# Editing an antibody against an Acidiplasma cyclodeaminase/cyclohydrolase domain-containing protein

The target is a cyclodeaminase/cyclohydrolase domain-containing protein from Acidiplasma: MEIDEYINNLKSDSAAPGGGSASALTSIFSASLNSMASLLSLKKEKLRENYGKYNNIVLQSNKIIDDLKSLMNEDEKNFMDIMDALRISRNDKNRPNKINYAVKKSIITSWKIAIRSLINLENAVYLLYNGNKNLVTDDITSAYMAYSSINASLGNIAINLGIYKGSEYIFTEKLKIKLFYEESLRIFGMAESYEKDIFKAL

The starting antibody Fv, with heavy and light chains each numbered sequentially: VH: QVQLVESGGGVVQPGRSLRLSCAASGFLLFVSDNHWVRQAPGKGLEWVAVIEFEFDEKYYADSVKGRFTISRDNSKNTLYLQMNSLRAEDTAVYYCARQDLAFPDSDNALDIWGQGTMVTVSS VL: DIQMTQSPSTLSASVGDRVTITCRASQSISDYLAWYQQKPGKAPKLLIYKASTRQSGVPLRFSGSGSGTEFTLTISSLQPDDFATYYCQQGKSPPTFGQGTKVEIK

Computed backbone of the complex, before any changes:
């Protein structure tokens, strides 16, 4: 799909693509910047003690990009499946279970996006502190993109929990959201700390 | 730095119960599939149980089904194995192990292992 | 259950030798195969996953190949640190392991 076509569809009144798709794409950009920064760090002989880590980040980033492309499509399908389940006749005895199943699948897809975005954030922070210093702004950009995708994905999970019927599952998932949010905030704080030191040096 | 640390092993009589713990640090345990694998003295590796990321589904080896229960406490970031009706053949070093979902998401490779805890079942 | 059979059970080799360990599955497992190294008194360490992909930090002398039912782990130039027992593991169904191959340095 061409970028102009995606933008036109995203800004339109159509049901898809939407915010979940856009947040996955944002995380793809973060992984892409991490790969670029790692490849350019491999060109710096003085960083050669870290080359094993840079090569690993390139491999992880390529896999994450492929996964996120697939998850963009899954997110769109899961949204449509939830809408279809909500249209089932209220006389159908299986309606509540079909709604819950569709909602759980969407929550799982959003978690898969969040998990990969956390890896992108961790890798961006590593590269910021330990990588090629010519790429500091690219590493910071990557960290912001990853963190925004995490928060968008957690928001999608929280919205979908509002549809789900079952208090035990909702309680468990709310705890997972809180723990994941706190971890992502801690790691993102490292990027903010580095950025503040740059501004002080101005 | 990611780490798994098992505890709770010991010597117990046949028919008794024991609970193993596995504390995770450096990552959130619930974002992975979490396994128990055991190794009898002088023997190979035997898979025991998993709690999966997807739906928190639990699966067991036939040799332990109905006697062992895997569980996870997310607030403590800790994996458990409740072992009931213990038998002599359950004597082994028990490892907890992580299956990372983001990187090798199409297989069950175990990328992080604990150091193990010894369980001895004898009279 | 998918049974995994390793050969040989024990292998003696000298430093610098090329070492090959084979693993056979009782039915096709595609490329869902991992290799582990275990030293005495230590936990297993992941070497290879997805049949041929090296785990981060694993030396280049380790390589894996195969698909379907037949798989190989190769150590291109055996080093003293490679004295260990090696296990294959299928990941297509509930995990099962091969019985192990002990590599002894002579």

All structures and binding outcomes here were computed, and none was checked by experiment.

## 1. Heavy Leu28Trp and Phe103Tyr

Heavy Leu28, in CDR-H1, rested on target Leu179 and Phe180, while heavy Phe103, in CDR-H3, lay against target Leu59 and Gln60. With these edits, the binder's predicted hold loosened sharply, and the starting design remained the running best. The variant could not be placed reliably, so its contacts offered no explanation.

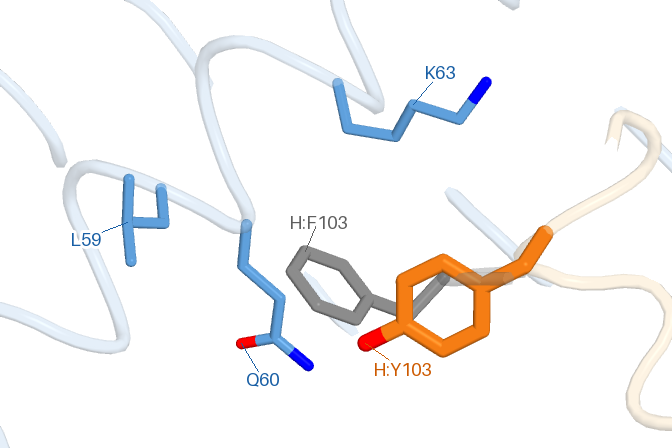
Heavy Phe103Tyr near target Leu59, Gln60 and Lys63, with the old side chain gray, the new one orange and the target's residues blue. These views use one predicted model apiece and draw its polar contacts as dashes; the text goes by what most predictions agree on, which may be fewer bonds.

## 2. Heavy Leu28Tyr and Asp56Glu

Heavy Leu28 touched target Leu179 and Phe180, and heavy Asp56, in CDR-H2, formed a salt bridge with target Lys176. The model expected binding to fall steeply, and both edits were dropped. Heavy Tyr28 met target Leu179 and Glu183 but missed Phe180. Heavy Glu56 kept the bridge, yet its longer side chain came near target Glu173. Lost hydrophobic contact and repulsion between acids could each have contributed.

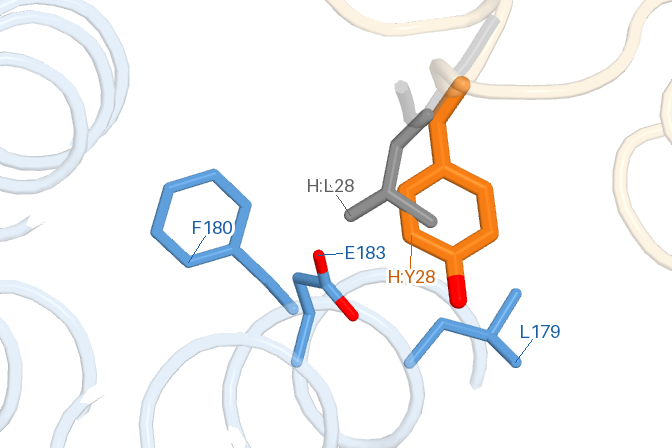
Heavy Leu28Tyr beside target Leu179, Phe180 and Glu183.

## 3. Heavy Glu54Leu and Phe103His

Heavy Glu54, in CDR-H2, touched target Ile108 and paired with target Lys112, while heavy Phe103 contacted target Leu59 and Gln60. The variant was a predicted regression from the running best and was set aside. The binder shifted, leaving heavy Leu54 against target Lys104, Ile107 and Ile108, and heavy His103 only grazing target Arg116. Heavy Phe53 also left target Ile115. Leucine cannot form a salt bridge, so an anchor for the original pose may have been lost.

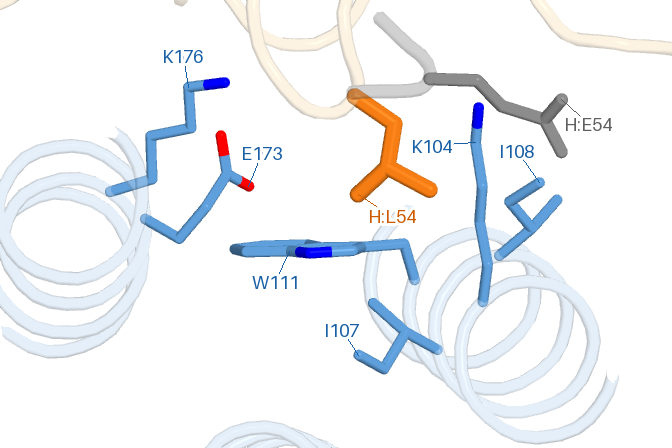
Heavy Glu54Leu among target Lys104, Ile107, Ile108, Trp111, Glu173 and Lys176, with the old binder laid onto the new pose.

## 4. Heavy Phe30Ala and Phe53Ile

Heavy Phe30, in CDR-H1, lay among target Trp111, Lys176, Leu179 and Phe180. Heavy Phe53, in CDR-H2, covered target Ile108, Trp111, Lys112 and Ile115. With both replaced, the modelled hold was far weaker, and neither edit was kept. No dependable pose emerged. Removing both rings around target Trp111 plausibly hollowed out the interface, although their separate roles could not be judged.

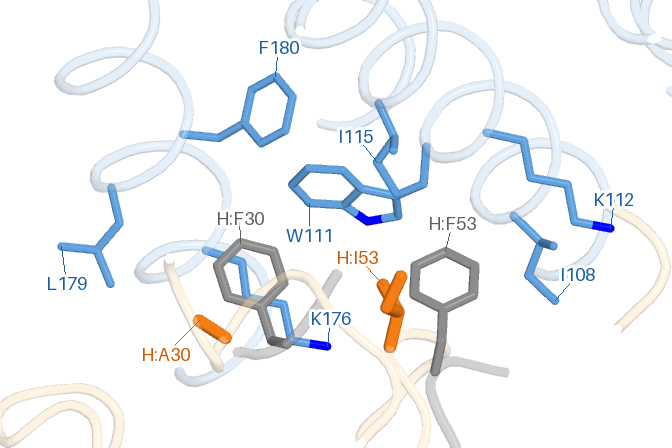
Heavy Phe30Ala and Phe53Ile with target Ile108, Trp111, Lys112, Ile115, Lys176, Leu179 and Phe180.

## 5. Heavy Phe30Tyr and Leu101Asp

Heavy Phe30 occupied the patch around target Trp111 and Phe180, and the backbone of heavy Leu101, in CDR-H3, hydrogen-bonded to target Arg116. Binding was expected to fall, so the running best stood. Heavy Tyr30 gained a hydrogen bond to the backbone of target Lys176 but lost Trp111 and Phe180. Heavy Asp101 merely brushed target Ile115, forming no bridge to Arg116, and heavy Phe103 lost its contacts. The new hydrogen bond apparently did not repay these losses.

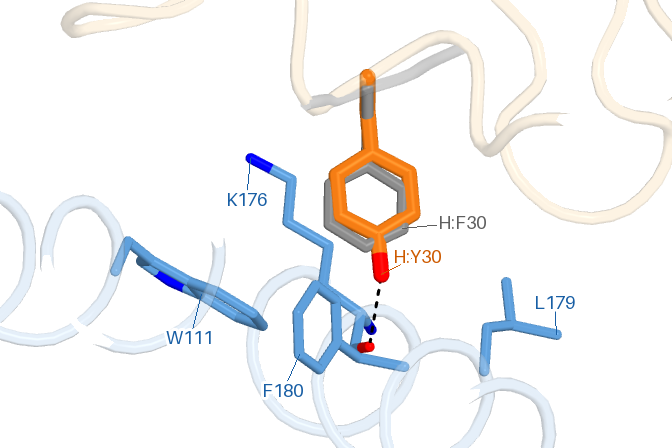
Heavy Phe30Tyr beside target Trp111, Lys176, Leu179 and Phe180.

## 6. Heavy Phe55Tyr and Asp56Thr

In CDR-H2, heavy Phe55 leaned on target Lys104, and heavy Asp56 paired with target Lys176. The prediction was a step back from the running best, and the edits were discarded. Heavy Tyr55 moved to target Thr172, while heavy Thr56 made only faint contact with target Lys104. The bridge from heavy Glu54 to target Lys112 also disappeared. Losing both of the loop's salt bridges was a likely cost.

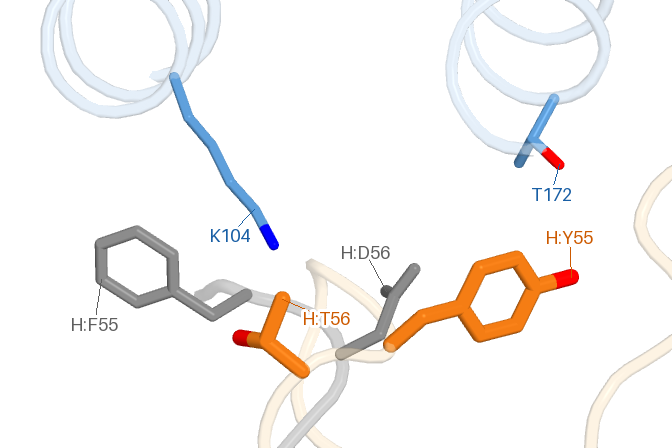
Heavy Phe55Tyr and Asp56Thr near target Lys104 and Thr172, with the old binder laid onto the new pose.

## 7. Heavy Phe103Ser and light Ser56Pro

Heavy Phe103 touched target Leu59 and Gln60, and light Ser56, in CDR-L2, touched target Asn56. With these edits, the predicted hold was essentially unchanged, and the starting design stayed in place. Heavy Ser103 had no lasting contact, while light Pro56 still met target Asn56. Unless the proline compensated, the ring at heavy 103 contributed little, which suggested that the partner edits mattered in variants 1 and 3.

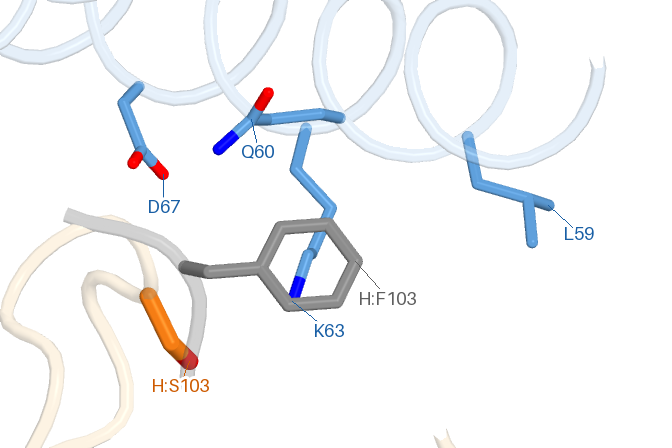
Heavy Phe103Ser near target Leu59, Gln60, Lys63 and Asp67.

## 8. Heavy Phe30Asp and Asp56Asn

Heavy Phe30 sat against target Trp111, Lys176, Leu179 and Phe180, with heavy Asp56 bridging to the same lysine. The model expected much weaker binding, and the pair was rejected. The binder's placement was uncertain. Burying a carboxylate among hydrophobic residues is costly, and neutral asparagine cannot form a salt bridge, so either edit could have hurt.

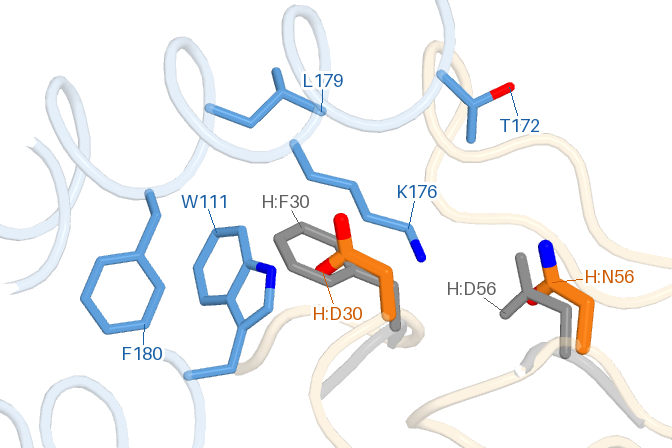
Heavy Phe30Asp and Asp56Asn near target Trp111, Thr172, Lys176, Leu179 and Phe180, with the variant laid onto the earlier design's pose.

## 9. Heavy Leu28Phe and Ala102Leu

Heavy Leu28 rested on target Leu179 and Phe180, and heavy Ala102, in CDR-H3, touched target Arg116 and Ile119. The variant was a predicted improvement and became the running best, carrying both edits forward. Heavy Phe28 kept the old contacts and added target Glu183. Heavy Leu102 likewise kept its partners and reached target Ile64, although heavy Phe103 left target Leu59. The larger nonpolar side chains probably filled spare room, but the gain could not be assigned to either alone.

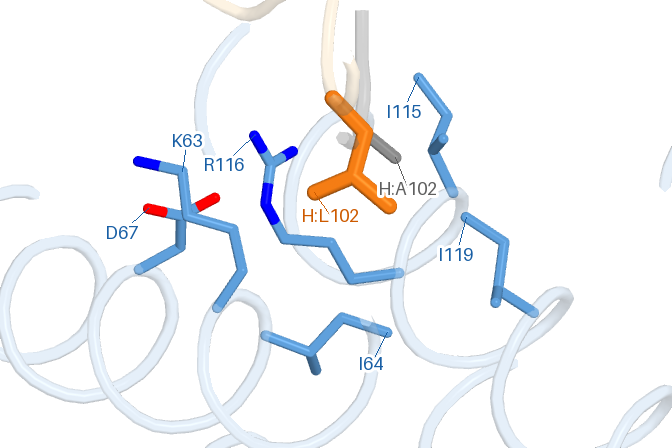
Heavy Ala102Leu among target Lys63, Ile64, Asp67, Ile115, Arg116 and Ile119.

## 10. Heavy Phe28Tyr and Phe30Tyr

Heavy Phe28 and Phe30 shared target Leu179 and Phe180, with the former also touching Glu183 and the latter Trp111 and Lys176. With a hydroxyl on each ring, the computed hold loosened greatly, and the phenylalanines stayed. Heavy Tyr28 hydrogen-bonded to target Glu183 but left Leu179 and Phe180. Heavy Tyr30 bonded to the backbone of target Phe180 but lost Trp111, and the salt bridge from heavy Glu54 broke. Satisfying the hydroxyls seemed to draw the rings out of their hydrophobic seats.

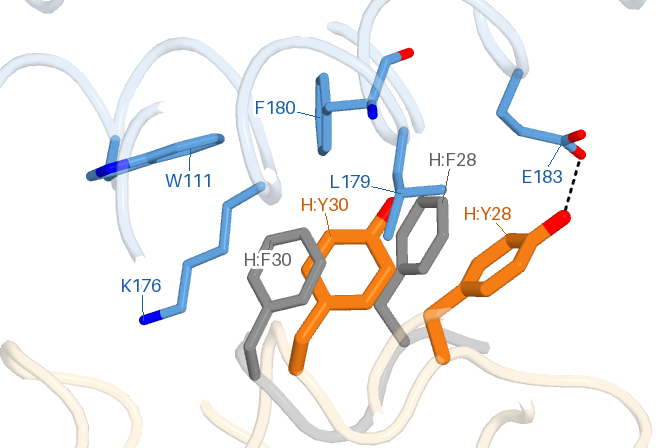
Heavy Phe28Tyr and Phe30Tyr with target Trp111, Lys176, Leu179, Phe180 and Glu183.

## 11. Heavy Phe28Tyr and Val31Pro

Heavy Phe28 lay against target Leu179, Phe180 and Glu183, and heavy Val31, also in CDR-H1, touched target Ile115. Binding was expected to drop heavily, and neither edit was retained. The model found no trustworthy pose. Tyrosine at heavy 28 had accompanied large predicted losses before, and proline, which restricts the backbone and lacks an amide hydrogen, may also have distorted the loop.

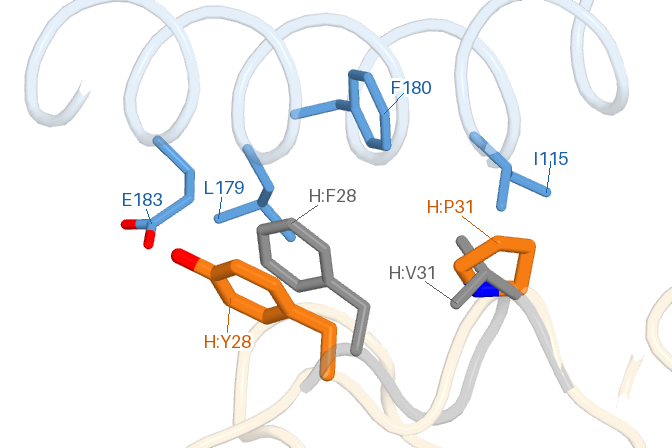
Heavy Phe28Tyr and Val31Pro near target Ile115, Leu179, Phe180 and Glu183, with the variant laid onto the earlier design's pose.

## 12. Heavy Phe28Val and Asp56Ile

Heavy Phe28 covered target Leu179, Phe180 and Glu183, while heavy Asp56 paired with target Lys176. This variant was a large predicted regression, leaving the running best as it was. Its position on the target was unresolved, so any reason was tentative. Valine may have been too short to cover the patch, and isoleucine offered the lysine no countercharge.

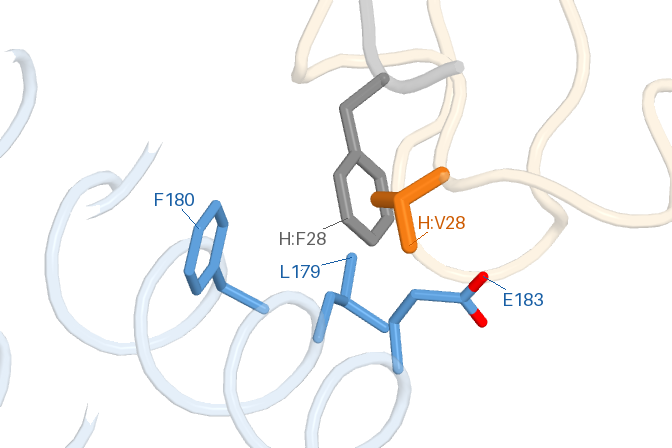
Heavy Phe28Val beside target Leu179, Phe180 and Glu183.

## 13. Heavy Phe53His and Leu101Lys

Heavy Phe53 lay across target Ile108, Trp111, Lys112 and Ile115, whereas heavy Leu101 only skimmed target Arg116 in the running best. With these edits, the predicted hold slackened markedly, and both were dropped. Heavy His53 gave up the whole patch for a glancing contact with target Lys176, and heavy Lys101 still only skimmed target Arg116. The smaller, more polar ring was the likelier cause, though a lysine near an arginine may have added to it.

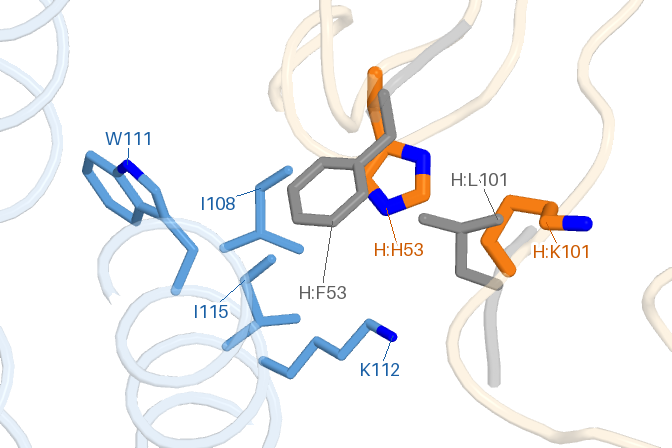
Heavy Phe53His and Leu101Lys, shown with target Ile108, Trp111, Lys112 and Ile115.

## 14. Heavy Val31Thr and Pro104Leu

Heavy Val31 touched target Ile115, while heavy Pro104, in CDR-H3, had no consistent contact. The model expected binding to rise, and both edits entered the new running best. Heavy Thr31, similar in shape to valine, touched target Phe180 as well as Ile115. Heavy Leu104 still had no regular partner, but its neighbours rearranged: heavy Leu102 gained target Gln60 and Lys63 while leaving Ile119, and heavy Phe103 regained target Leu59. Removing proline may have let the loop settle closer, although neither edit was tested alone.

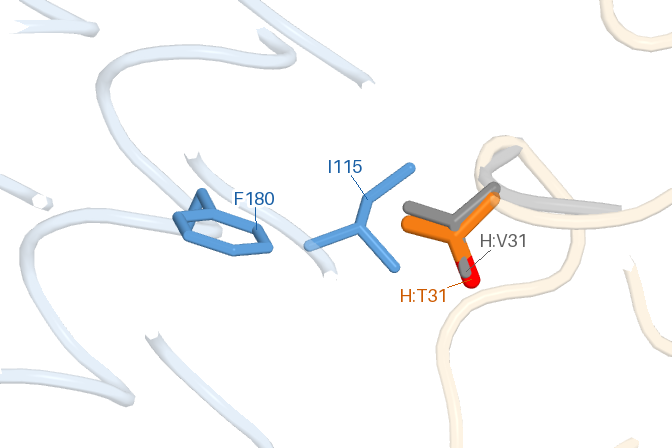
Heavy Val31Thr beside target Ile115 and Phe180.

## 15. Heavy Phe53Ile and Phe55Leu

Heavy Phe53 covered target Ile108, Trp111, Lys112 and Ile115, and heavy Phe55 now lay against target Tyr101, Lys104 and Ile108. The prediction fell far short of the running best, and the edits were not kept. Heavy Ile53 retained just a trace of contact with target Ile115. Heavy Leu55 held target Lys104 and Ile108 but lost Tyr101. Hydrophobicity alone seemed insufficient here without the breadth of an aromatic ring.

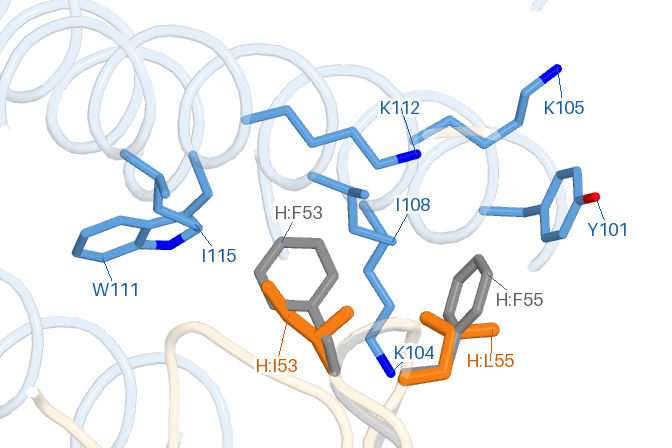
Heavy Phe53Ile and Phe55Leu along target Tyr101, Lys104, Lys105, Ile108, Trp111, Lys112 and Ile115.

## What the predictions favor

The best design overall was variant 14, carrying heavy Leu28Phe, Val31Thr, Ala102Leu and Pro104Leu. Its interface was modelled with confidence, and its predicted binding was far better than that of the starting design.

Its sequence: VH: QVQLVESGGGVVQPGRSLRLSCAASGFFLFTSDNHWVRQAPGKGLEWVAVIEFEFDEKYYADSVKGRFTISRDNSKNTLYLQMNSLRAEDTAVYYCARQDLLFLDSDNALDIWGQGTMVTVSS VL: DIQMTQSPSTLSASVGDRVTITCRASQSISDYLAWYQQKPGKAPKLLIYKASTRQSGVPLRFSGSGSGTEFTLTISSLQPDDFATYYCQQGKSPPTFGQGTKVEIK

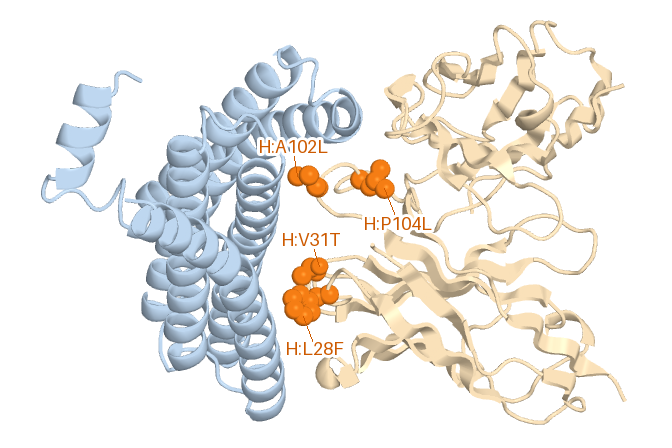
The whole final complex, with the target pale blue, the binder pale orange and the side chains that differ from the start as orange spheres.

Because edits came in pairs, each preference was an inference. The predictions favored a hydrophobic core on the target's helices, with phenylalanine at heavy 28, 30 and 53 covering target Ile108, Trp111, Ile115, Leu179 and Phe180. A small threonine at heavy 31 fitted alongside, and heavy Phe55 extended the contact to target Tyr101. At the rim, they favored heavy Glu54 and Asp56 as partners for target Lys112 and Lys176.

In CDR-H3, the preferred combination was leucine at heavy 102, reaching target Ile64 and Arg116, and leucine in place of proline at heavy 104. Heavy Leu101 offered a backbone hydrogen bond to target Arg116, while the ring at heavy 103 looked less essential.

The predictions argued against shrinking the core rings, adding hydroxyls or charge to them, or placing tryptophan at heavy 28 or proline at heavy 31. They also disfavored charged residues at heavy 101 and replacing either CDR-H2 acid, even by lengthening heavy Asp56 to glutamate. Above all, they favored extending nonpolar contact while preserving the aromatic core and its flanking salt bridges.